User: The target is a Streptomyces MoaD/ThiS family protein: MARVRIIVYPLTGGGGRRVRANGEILGRARSLGELLEFLRRAGLDPEDVDLRDPELFEWRGGGPDLWE

The starting nanobody, numbered sequentially, is: QVQLVQSGGGLVQAGGSLRLSCAASVRLSFLQNMGWYRQAPGKQRELVADISVDGITNYADSGKGRFTISRDNAKNTVYLQMNRLKPEDTAVYYCHARNLFLPGKGAWGQGTQVTVSS

Co-folded model of the target and the binder:
């Protein structure tokens, strides 16, 4: 049973990173704080998630420290 | 954190019907499954019915043919329609959901008493 992952796309030329969950676009996050808000909208408490967990997150074009 | 708020329930005569509701704080598409359990005094909590994110339903034998699970995605709500109720259906009914992204992080509703008198 494969888990659905949250995909964080590379930085765009206009800034920020697109975030997709289960085929839905959650939006463009311009900071870690904005990503955490998207997690709350998906029913995830940011304090309970490991941003570097490969079974939960797929980071494309840089890890959780790259926002600009 | 997923929050589940239940409504419906109460006292009903045998042969009657009730509809239980469970509203989720997130879109149902972010839940792996959502469903209903019940617990009668002195018994373990048991599955009654559930519905997957894809709409696949599953029913326990105790309510099969009498109970129908359904959902309204626009309202983030799951329903349990209970028909031809029997005294042995008396229990506290709980809504349960699993987060799609962290399935071990299940959430429970507050519980709704259903009492079926003979």
């Amino acid at each position: 049973m494969a888990r659905v992952r949250i995909i964080v796309y590379p930085l765009t030329g206009g800034g920020g990173r697109r975030v997709r969950a289960n085929g839905e676009i959650l939006g463009r996050a311009r900071s870690l704080g904005e990503l955490l808000e998207f997690l709350r909208r998906a029913g995830l408490d940011p304090e309970d998630v490991d941003l570097r967990d490969p079974e939960l997150f797929e980071w494309r074009g840089g890890g959780p420290d790259l926002w600009e | 954190q997923v929050q589940l708020v239940q409504s419906g329930g109460g006292l009903v005569q045998a042969g009657g019907s009730l509809r239980l509701s469970c509203a989720a704080s997130v879109r149902l598409s972010f839940l792996q499954n959502m469903g209903w359990y019940r617990q009668a005094p002195g018994k373990q909590r048991e599955l009654v019915a559930d519905i997957s994110v894809d709409g696949i339903t599953n029913y326990a034998d105790s309510g099969k043919g009498r109970f129908t699970i359904s959902r309204d995605n626009a309202k983030n709500t799951v329903y349990l329609q209970m028909n031809r109720l029997k005294p042995e259906d008396t229990a506290v009914y709980y809504c349960h959901a699993r987060n799609l992204f962290l399935p071990g992080k299940g959430a429970w509703g507050q519980g709704t008493q259903v009492t079926v008198s003979s």

Reply: All structures and binding outcomes here are computational predictions, not measurements.

User: What do the nanobody swaps R27K and L102F do?

Reply: R27 forms a salt bridge with target E24, and L102 rests against target L44. The mutant is a poorer predicted binder. It has no reliable pose, and neither swap can be singled out.

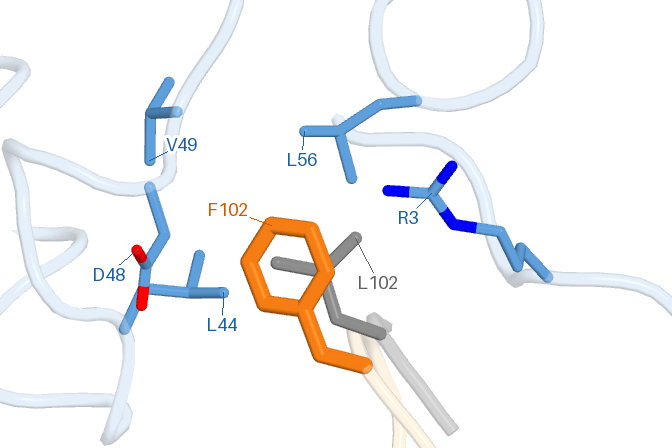
L102F is shown near target L44 and D48, with the old side chain gray, the new orange and the target blue. Dashes in these pictures mark polar contacts in a single prediction; the discussion ignores those that don't recur across predictions.

User: What about N99T?

Reply: N99 hydrogen-bonds to the backbone of target A42 and G43. Predicted binding is reduced. The placement is uncertain, but threonine may be too short to reach that backbone.

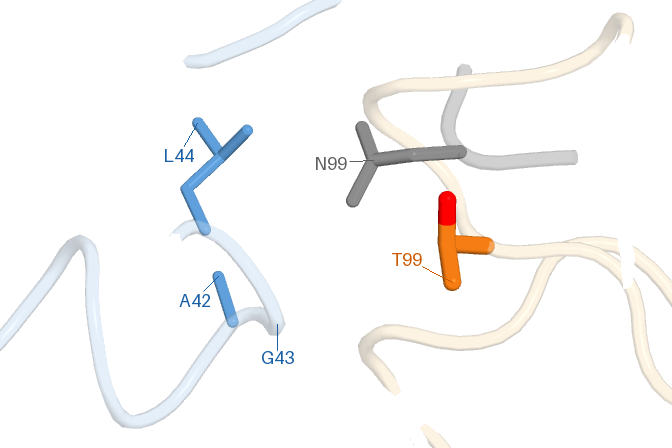
N99T is shown beside target A42 and G43.

User: And S29A with F30L?

Reply: S29 hydrogen-bonds to target N22 and E24, while F30 lies against target E24, L26, R41 and A42. The pair comes out behind in the prediction, with no clear pose. Losing the hydroxyl, the aromatic ring or both could be responsible.

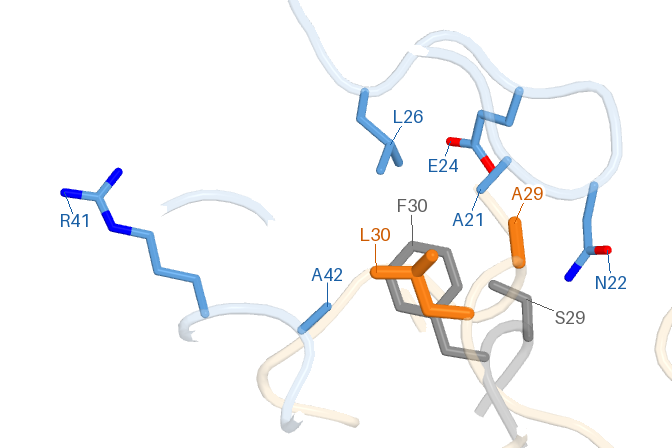
S29A and F30L appear with target N22, E24 and L26.

User: How does Q32D fare?

Reply: Q32 only grazes target M1. Predicted affinity rises, making this the running best. D32 finds no stable partner, and binder N99 and F101 lose their contacts with target A42, so the contacts don't explain the gain.

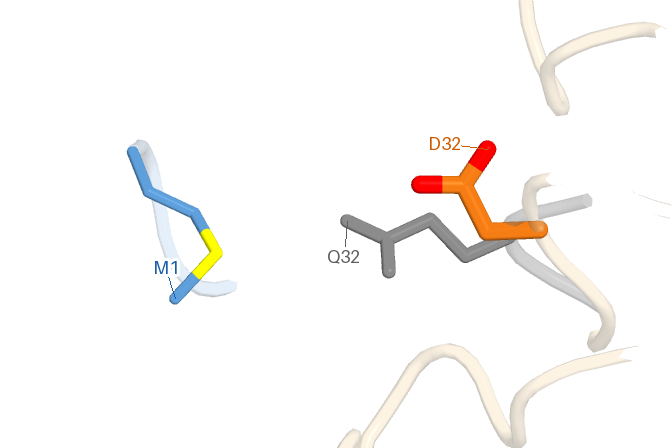
Q32D is shown near target M1.

User: From there, what about D32Q with D54E?

Reply: Neither aspartate touches the target consistently. The mutant is inferior by the score and cannot be placed reliably. Undoing Q32D plausibly contributes, though D54E may too.

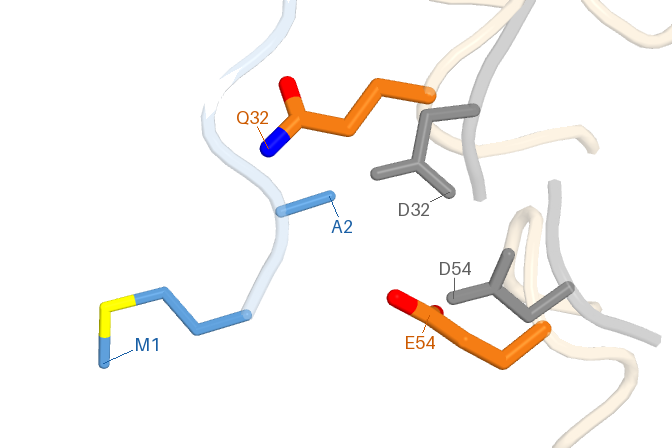
D32Q and D54E appear with target M1 and A2.

User: What does V26W do?

Reply: V26 brushes target R41, A42 and G43. Predicted affinity falls sharply. No dependable pose emerges, but tryptophan may be too bulky beside the end of this target helix.

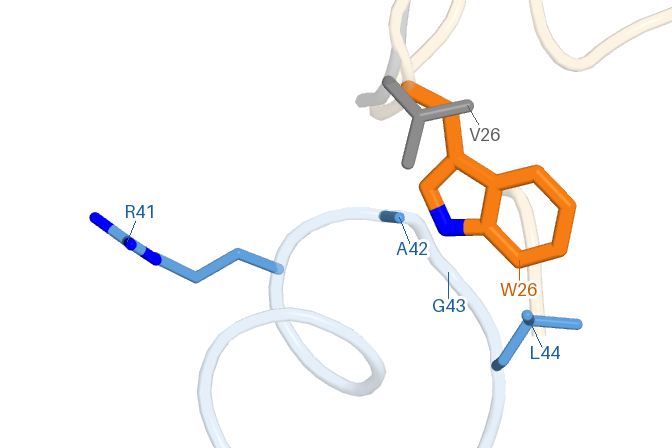
V26W is shown beside target R41, A42 and G43.

User: And V53I with L100A?

Reply: V53 lightly touches target N22, and L100 sits against target V4 and N22. Predicted binding is greatly improved, and both swaps join Q32D in the running best. I53 skims target A2, V4 and N22, while A100 keeps contact with V4 and adds a backbone-to-backbone hydrogen bond to it. Binder V26 and F101 now nestle against target A42, and binder P103 against target M1. The smaller alanine may let CDR3 settle closer, though the credit cannot be divided.

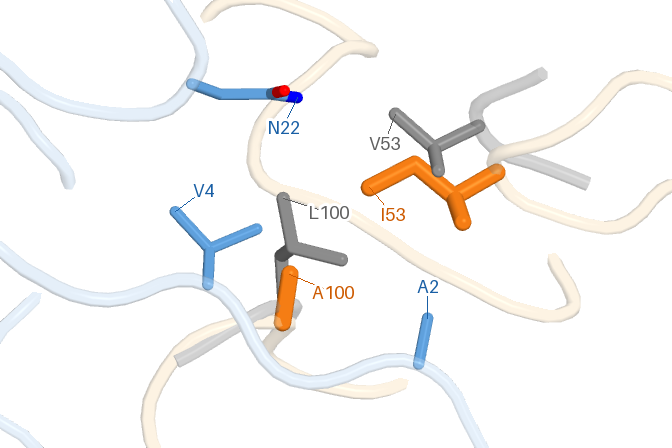
V53I and L100A appear with target A2, V4 and N22.

User: What about I53S with L102H?

Reply: I53 has only those glancing contacts, whereas L102 leans on target L44 and D48. This is a much poorer predicted binder, without a trustworthy pose. Both swaps add polarity, which may weaken hydrophobic packing.

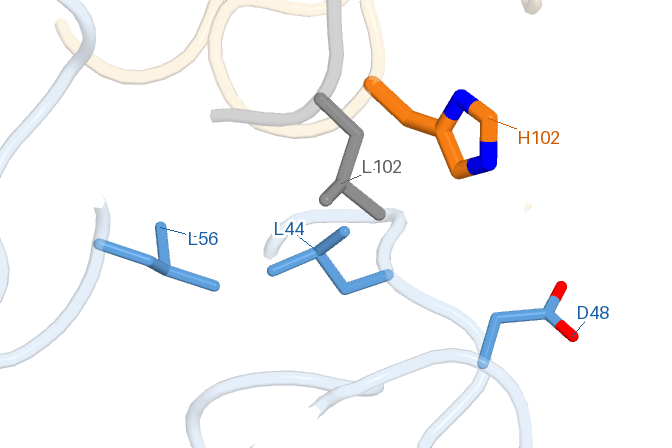
L102H is shown near target L44 and D48.

User: How about R27G with D32V?

Reply: R27 pairs with target E24, and D32 now hydrogen-bonds to the backbone of target A2. The mutant comes out far behind in the prediction. Its geometry is unresolved, but neither replacement can make those side-chain interactions, a likely cost.

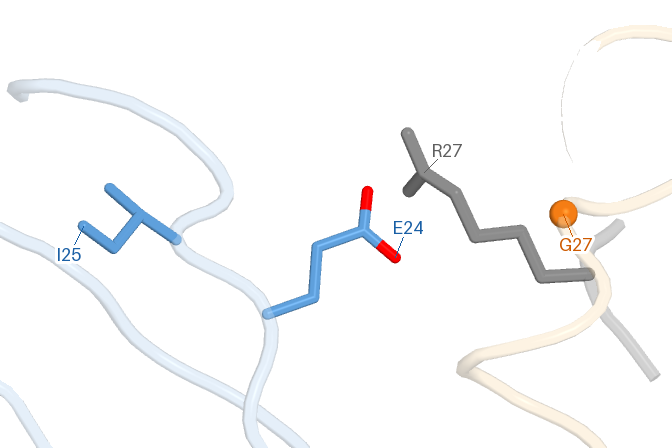
R27G is shown near target E24 and I25.

User: And A100L with L102Y?

Reply: A100 holds target V4, and L102 contacts target L44 and D48. Predicted binding is greatly reduced, and no convincing pose is found. The larger side chains may crowd CDR3 out of position.

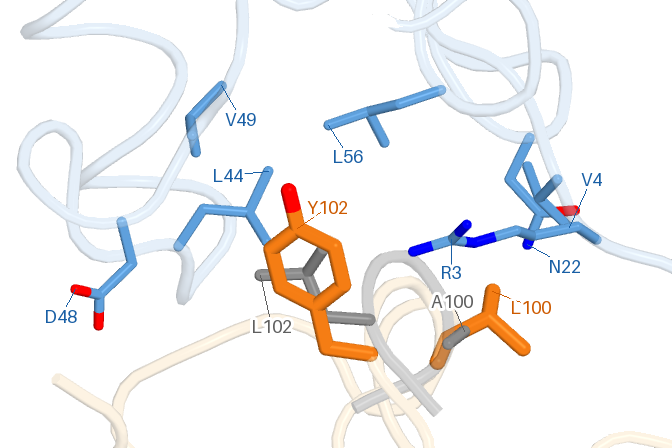
A100L and L102Y appear with target V4, L44 and D48.

User: What if A100L comes with D32K?

Reply: A100 and D32 bond to the target backbone at V4 and A2, respectively. This mutant is far inferior by the score. L100 touches target V4 and N22 without the backbone bond, and K32 has no lasting contact. Binder N99 regains target A42 and binder F101 regains target N22. However, the backbone bonds from binder S29 to N22 and from F101 to target R3 disappear, as does binder P103's contact with target M1. Leucine may shift the loop, although the charge reversal could also matter.

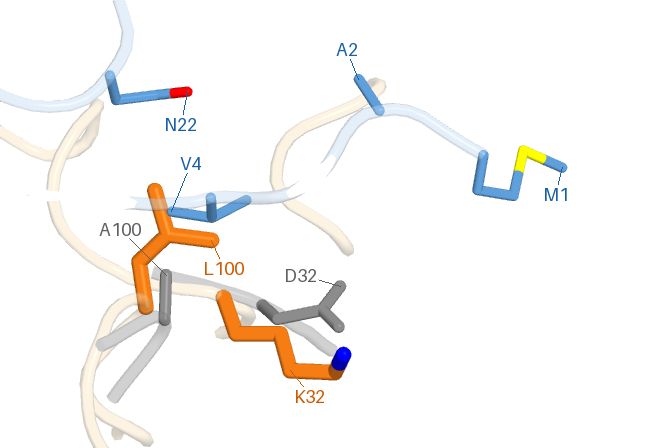
A100L and D32K appear with target A2, V4 and N22.

User: What about A100G with F101S?

Reply: A100 grips target V4. F101 makes a backbone bond to target R3 and nestles among target V4, I6, A21, A42, L44 and L56. Predicted affinity falls steeply, leaving the pose in doubt. Serine probably leaves that hydrophobic pocket unfilled, and glycine may loosen the loop.

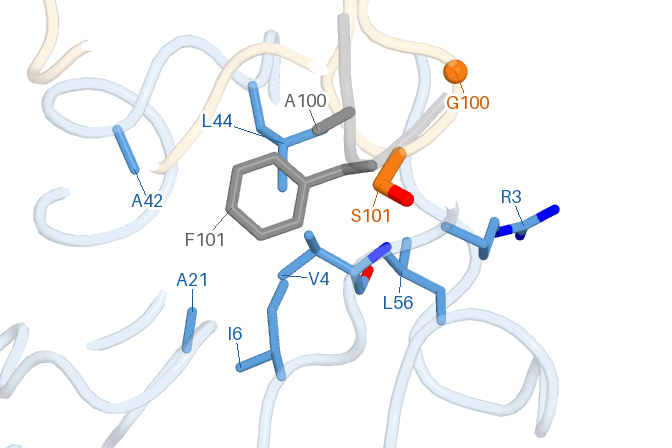
A100G and F101S are overlaid on the earlier pose near target V4, I6 and L44.

User: And F101W alone?

Reply: F101 occupies the pocket just described. The mutant is a far poorer predicted binder. W101 reaches most of the same residues and hydrogen-bonds to the backbone of target V4, but loses target A21 and the bond to target R3. Binder P103 also loses its packing against R3. The pocket seems sized for phenylalanine, with the larger ring displacing the loop.

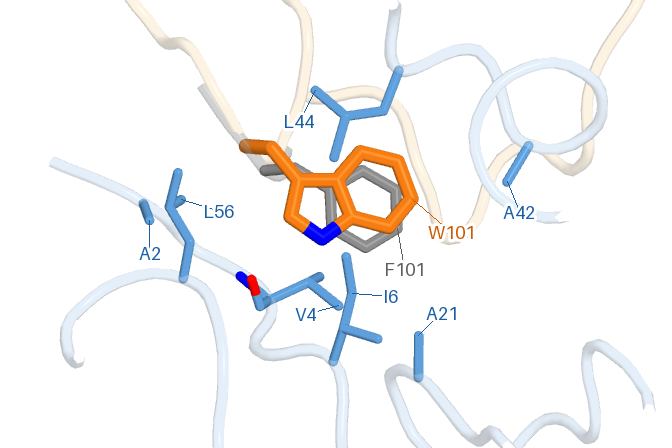
F101W is shown among target V4, I6, A21 and L44.

User: How do S29I and D32A fare?

Reply: S29 bonds to target N22 and E24, and D32 to target A2. Together the swaps come out far behind in the prediction. There is no reliable pose, but removing these polar side chains may sacrifice useful hydrogen bonds.

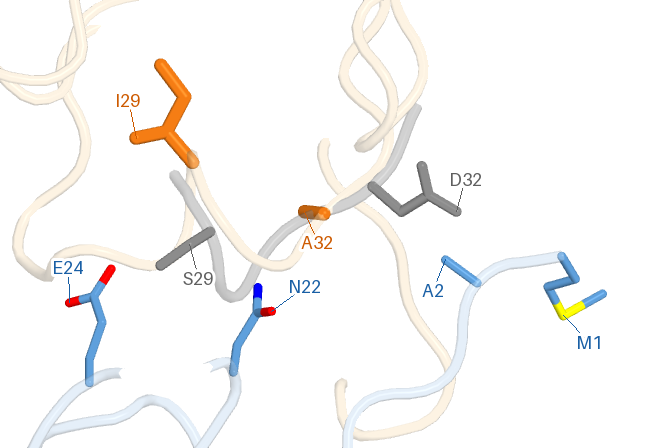
S29I and D32A are overlaid on the earlier pose near target A2, N22 and E24.

User: What about R98Y with N99D?

Reply: R98 grazes target M1, and N99 hydrogen-bonds to the backbone of target G43. Predicted binding is sharply reduced, with the placement uncertain. Aspartate lacks asparagine's hydrogen-bond donor, which may matter, though R98Y could contribute.

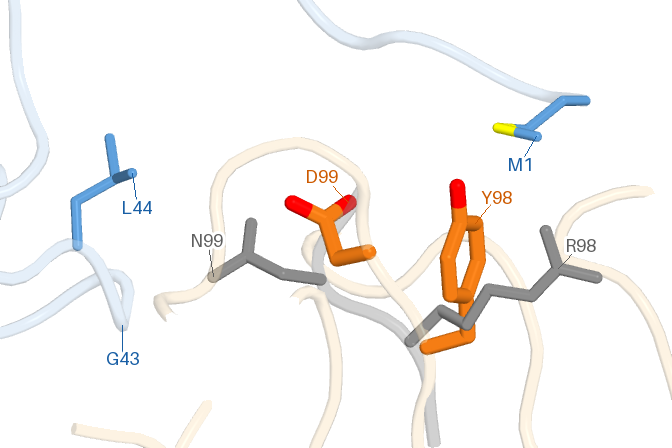
R98Y and N99D are overlaid on the earlier pose near target M1 and G43.

User: And N99Y by itself?

Reply: N99 has that same bond to target G43. By the score, tyrosine is far inferior, and it yields no clear pose. Taken with threonine and aspartate, this suggests the site prefers a compact amide.

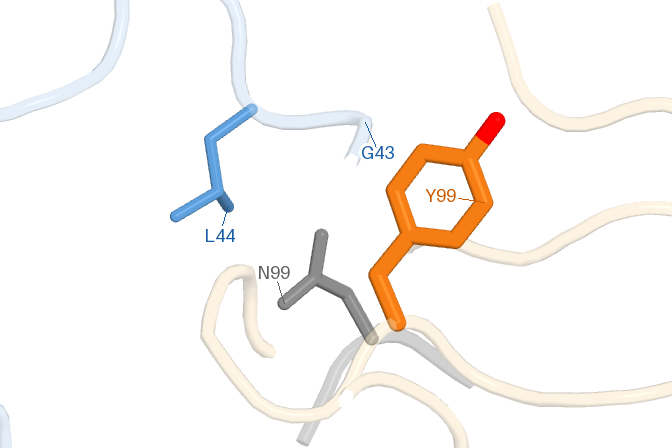
N99Y is shown beside target G43 and L44.

User: What do S29K and L102I do?

Reply: S29 bonds to target N22 and E24, while L102 rests on target L44 and D48. The mutant is a better predicted binder and becomes the running best. K29 keeps the backbone bond to N22 and lies along E24, forming a salt bridge. I102 retains leucine's partners, and binder Q1 gains a backbone bond to target D45. The added charge pair is a plausible cause, but neither swap is isolated.

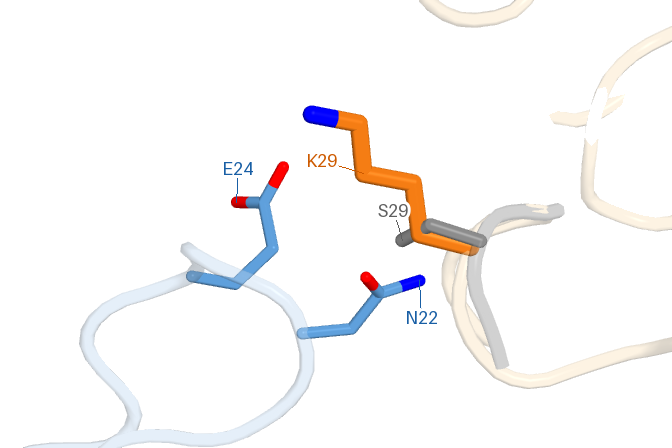
S29K is shown with target N22 and E24.

User: How about A100D?

Reply: A100 sits against target V4, bonded backbone to backbone. Predicted affinity falls a long way. The pose is unsettled, but burying a charge against valine would probably be costly.

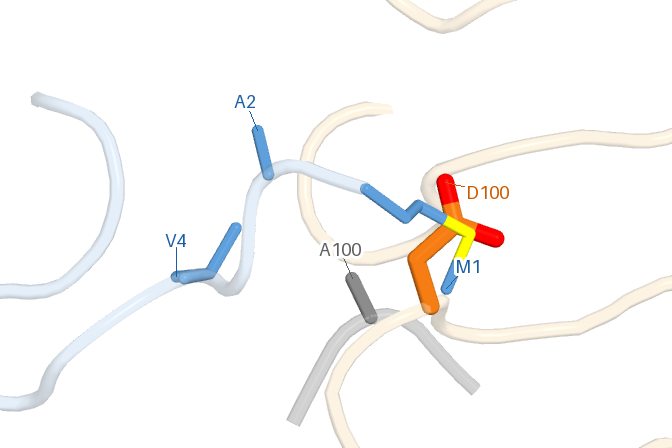
A100D is overlaid on the earlier pose near target A2 and V4.

User: And P103Q?

Reply: P103 presses against target R3. Predicted binding is greatly reduced. Q103 merely brushes target M1 and R3, suggesting that proline's packing, and perhaps its rigidity, supports the loop.

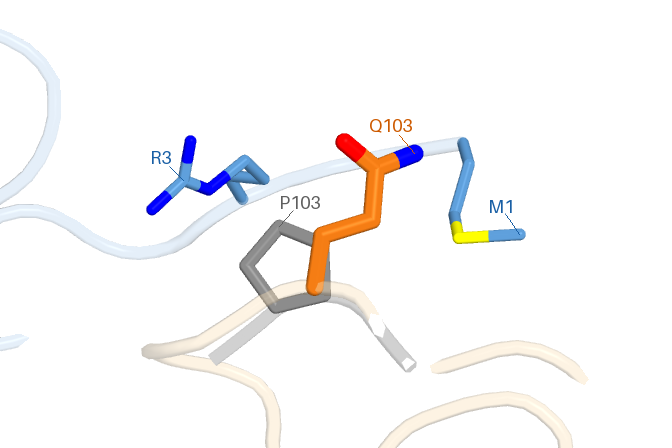
P103Q is shown near target M1 and R3.

User: Which design is best overall?

Reply: The design carrying S29K, Q32D, V53I, L100A and L102I, which comes out far ahead of the start in the prediction: QVQLVQSGGGLVQAGGSLRLSCAASVRLKFLDNMGWYRQAPGKQRELVADISIDGITNYADSGKGRFTISRDNAKNTVYLQMNRLKPEDTAVYYCHARNAFIPGKGAWGQGTQVTVSS

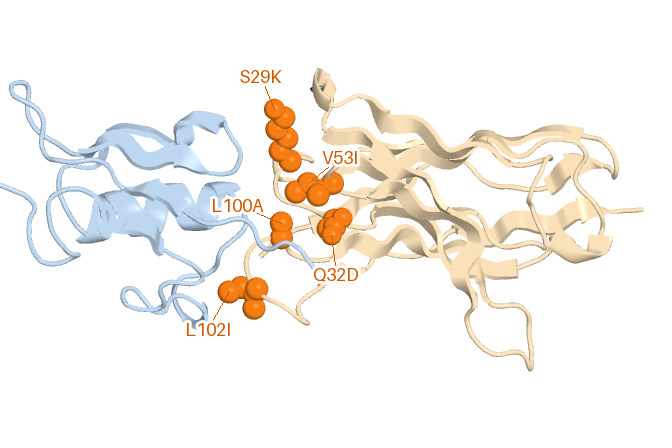
The final complex shows the target in pale blue and the binder in pale orange, with side chains changed from the start as orange spheres.

User: What does this target want from a binder?

Reply: The predictions favor a closely fitted CDR3, with F101 in the hydrophobic pocket lined by target V4, I6, A21, A42, L44 and L56. Around it, they favor the amide of N99 at target G43, a small A100 pairing backbones with target V4, an aliphatic residue at 102 against target L44, and P103 against target R3.

In CDR1, they favor a compact V26 on target A42 and an aromatic F30 over target A21, E24, L26 and A42. Positive side chains meet the target's acids: binder R27 and K29 at E24, and binder K105 at D45 and D48. Aspartate is favored at binder position 32, though its role is unclear.

The predictions argue against bulky replacements at binder positions 26 and 99, a larger ring at 101, a negative charge at 100 and glutamine at 103. Paired swaps also suggest, less firmly, avoiding leucine at 100 and rings at 102.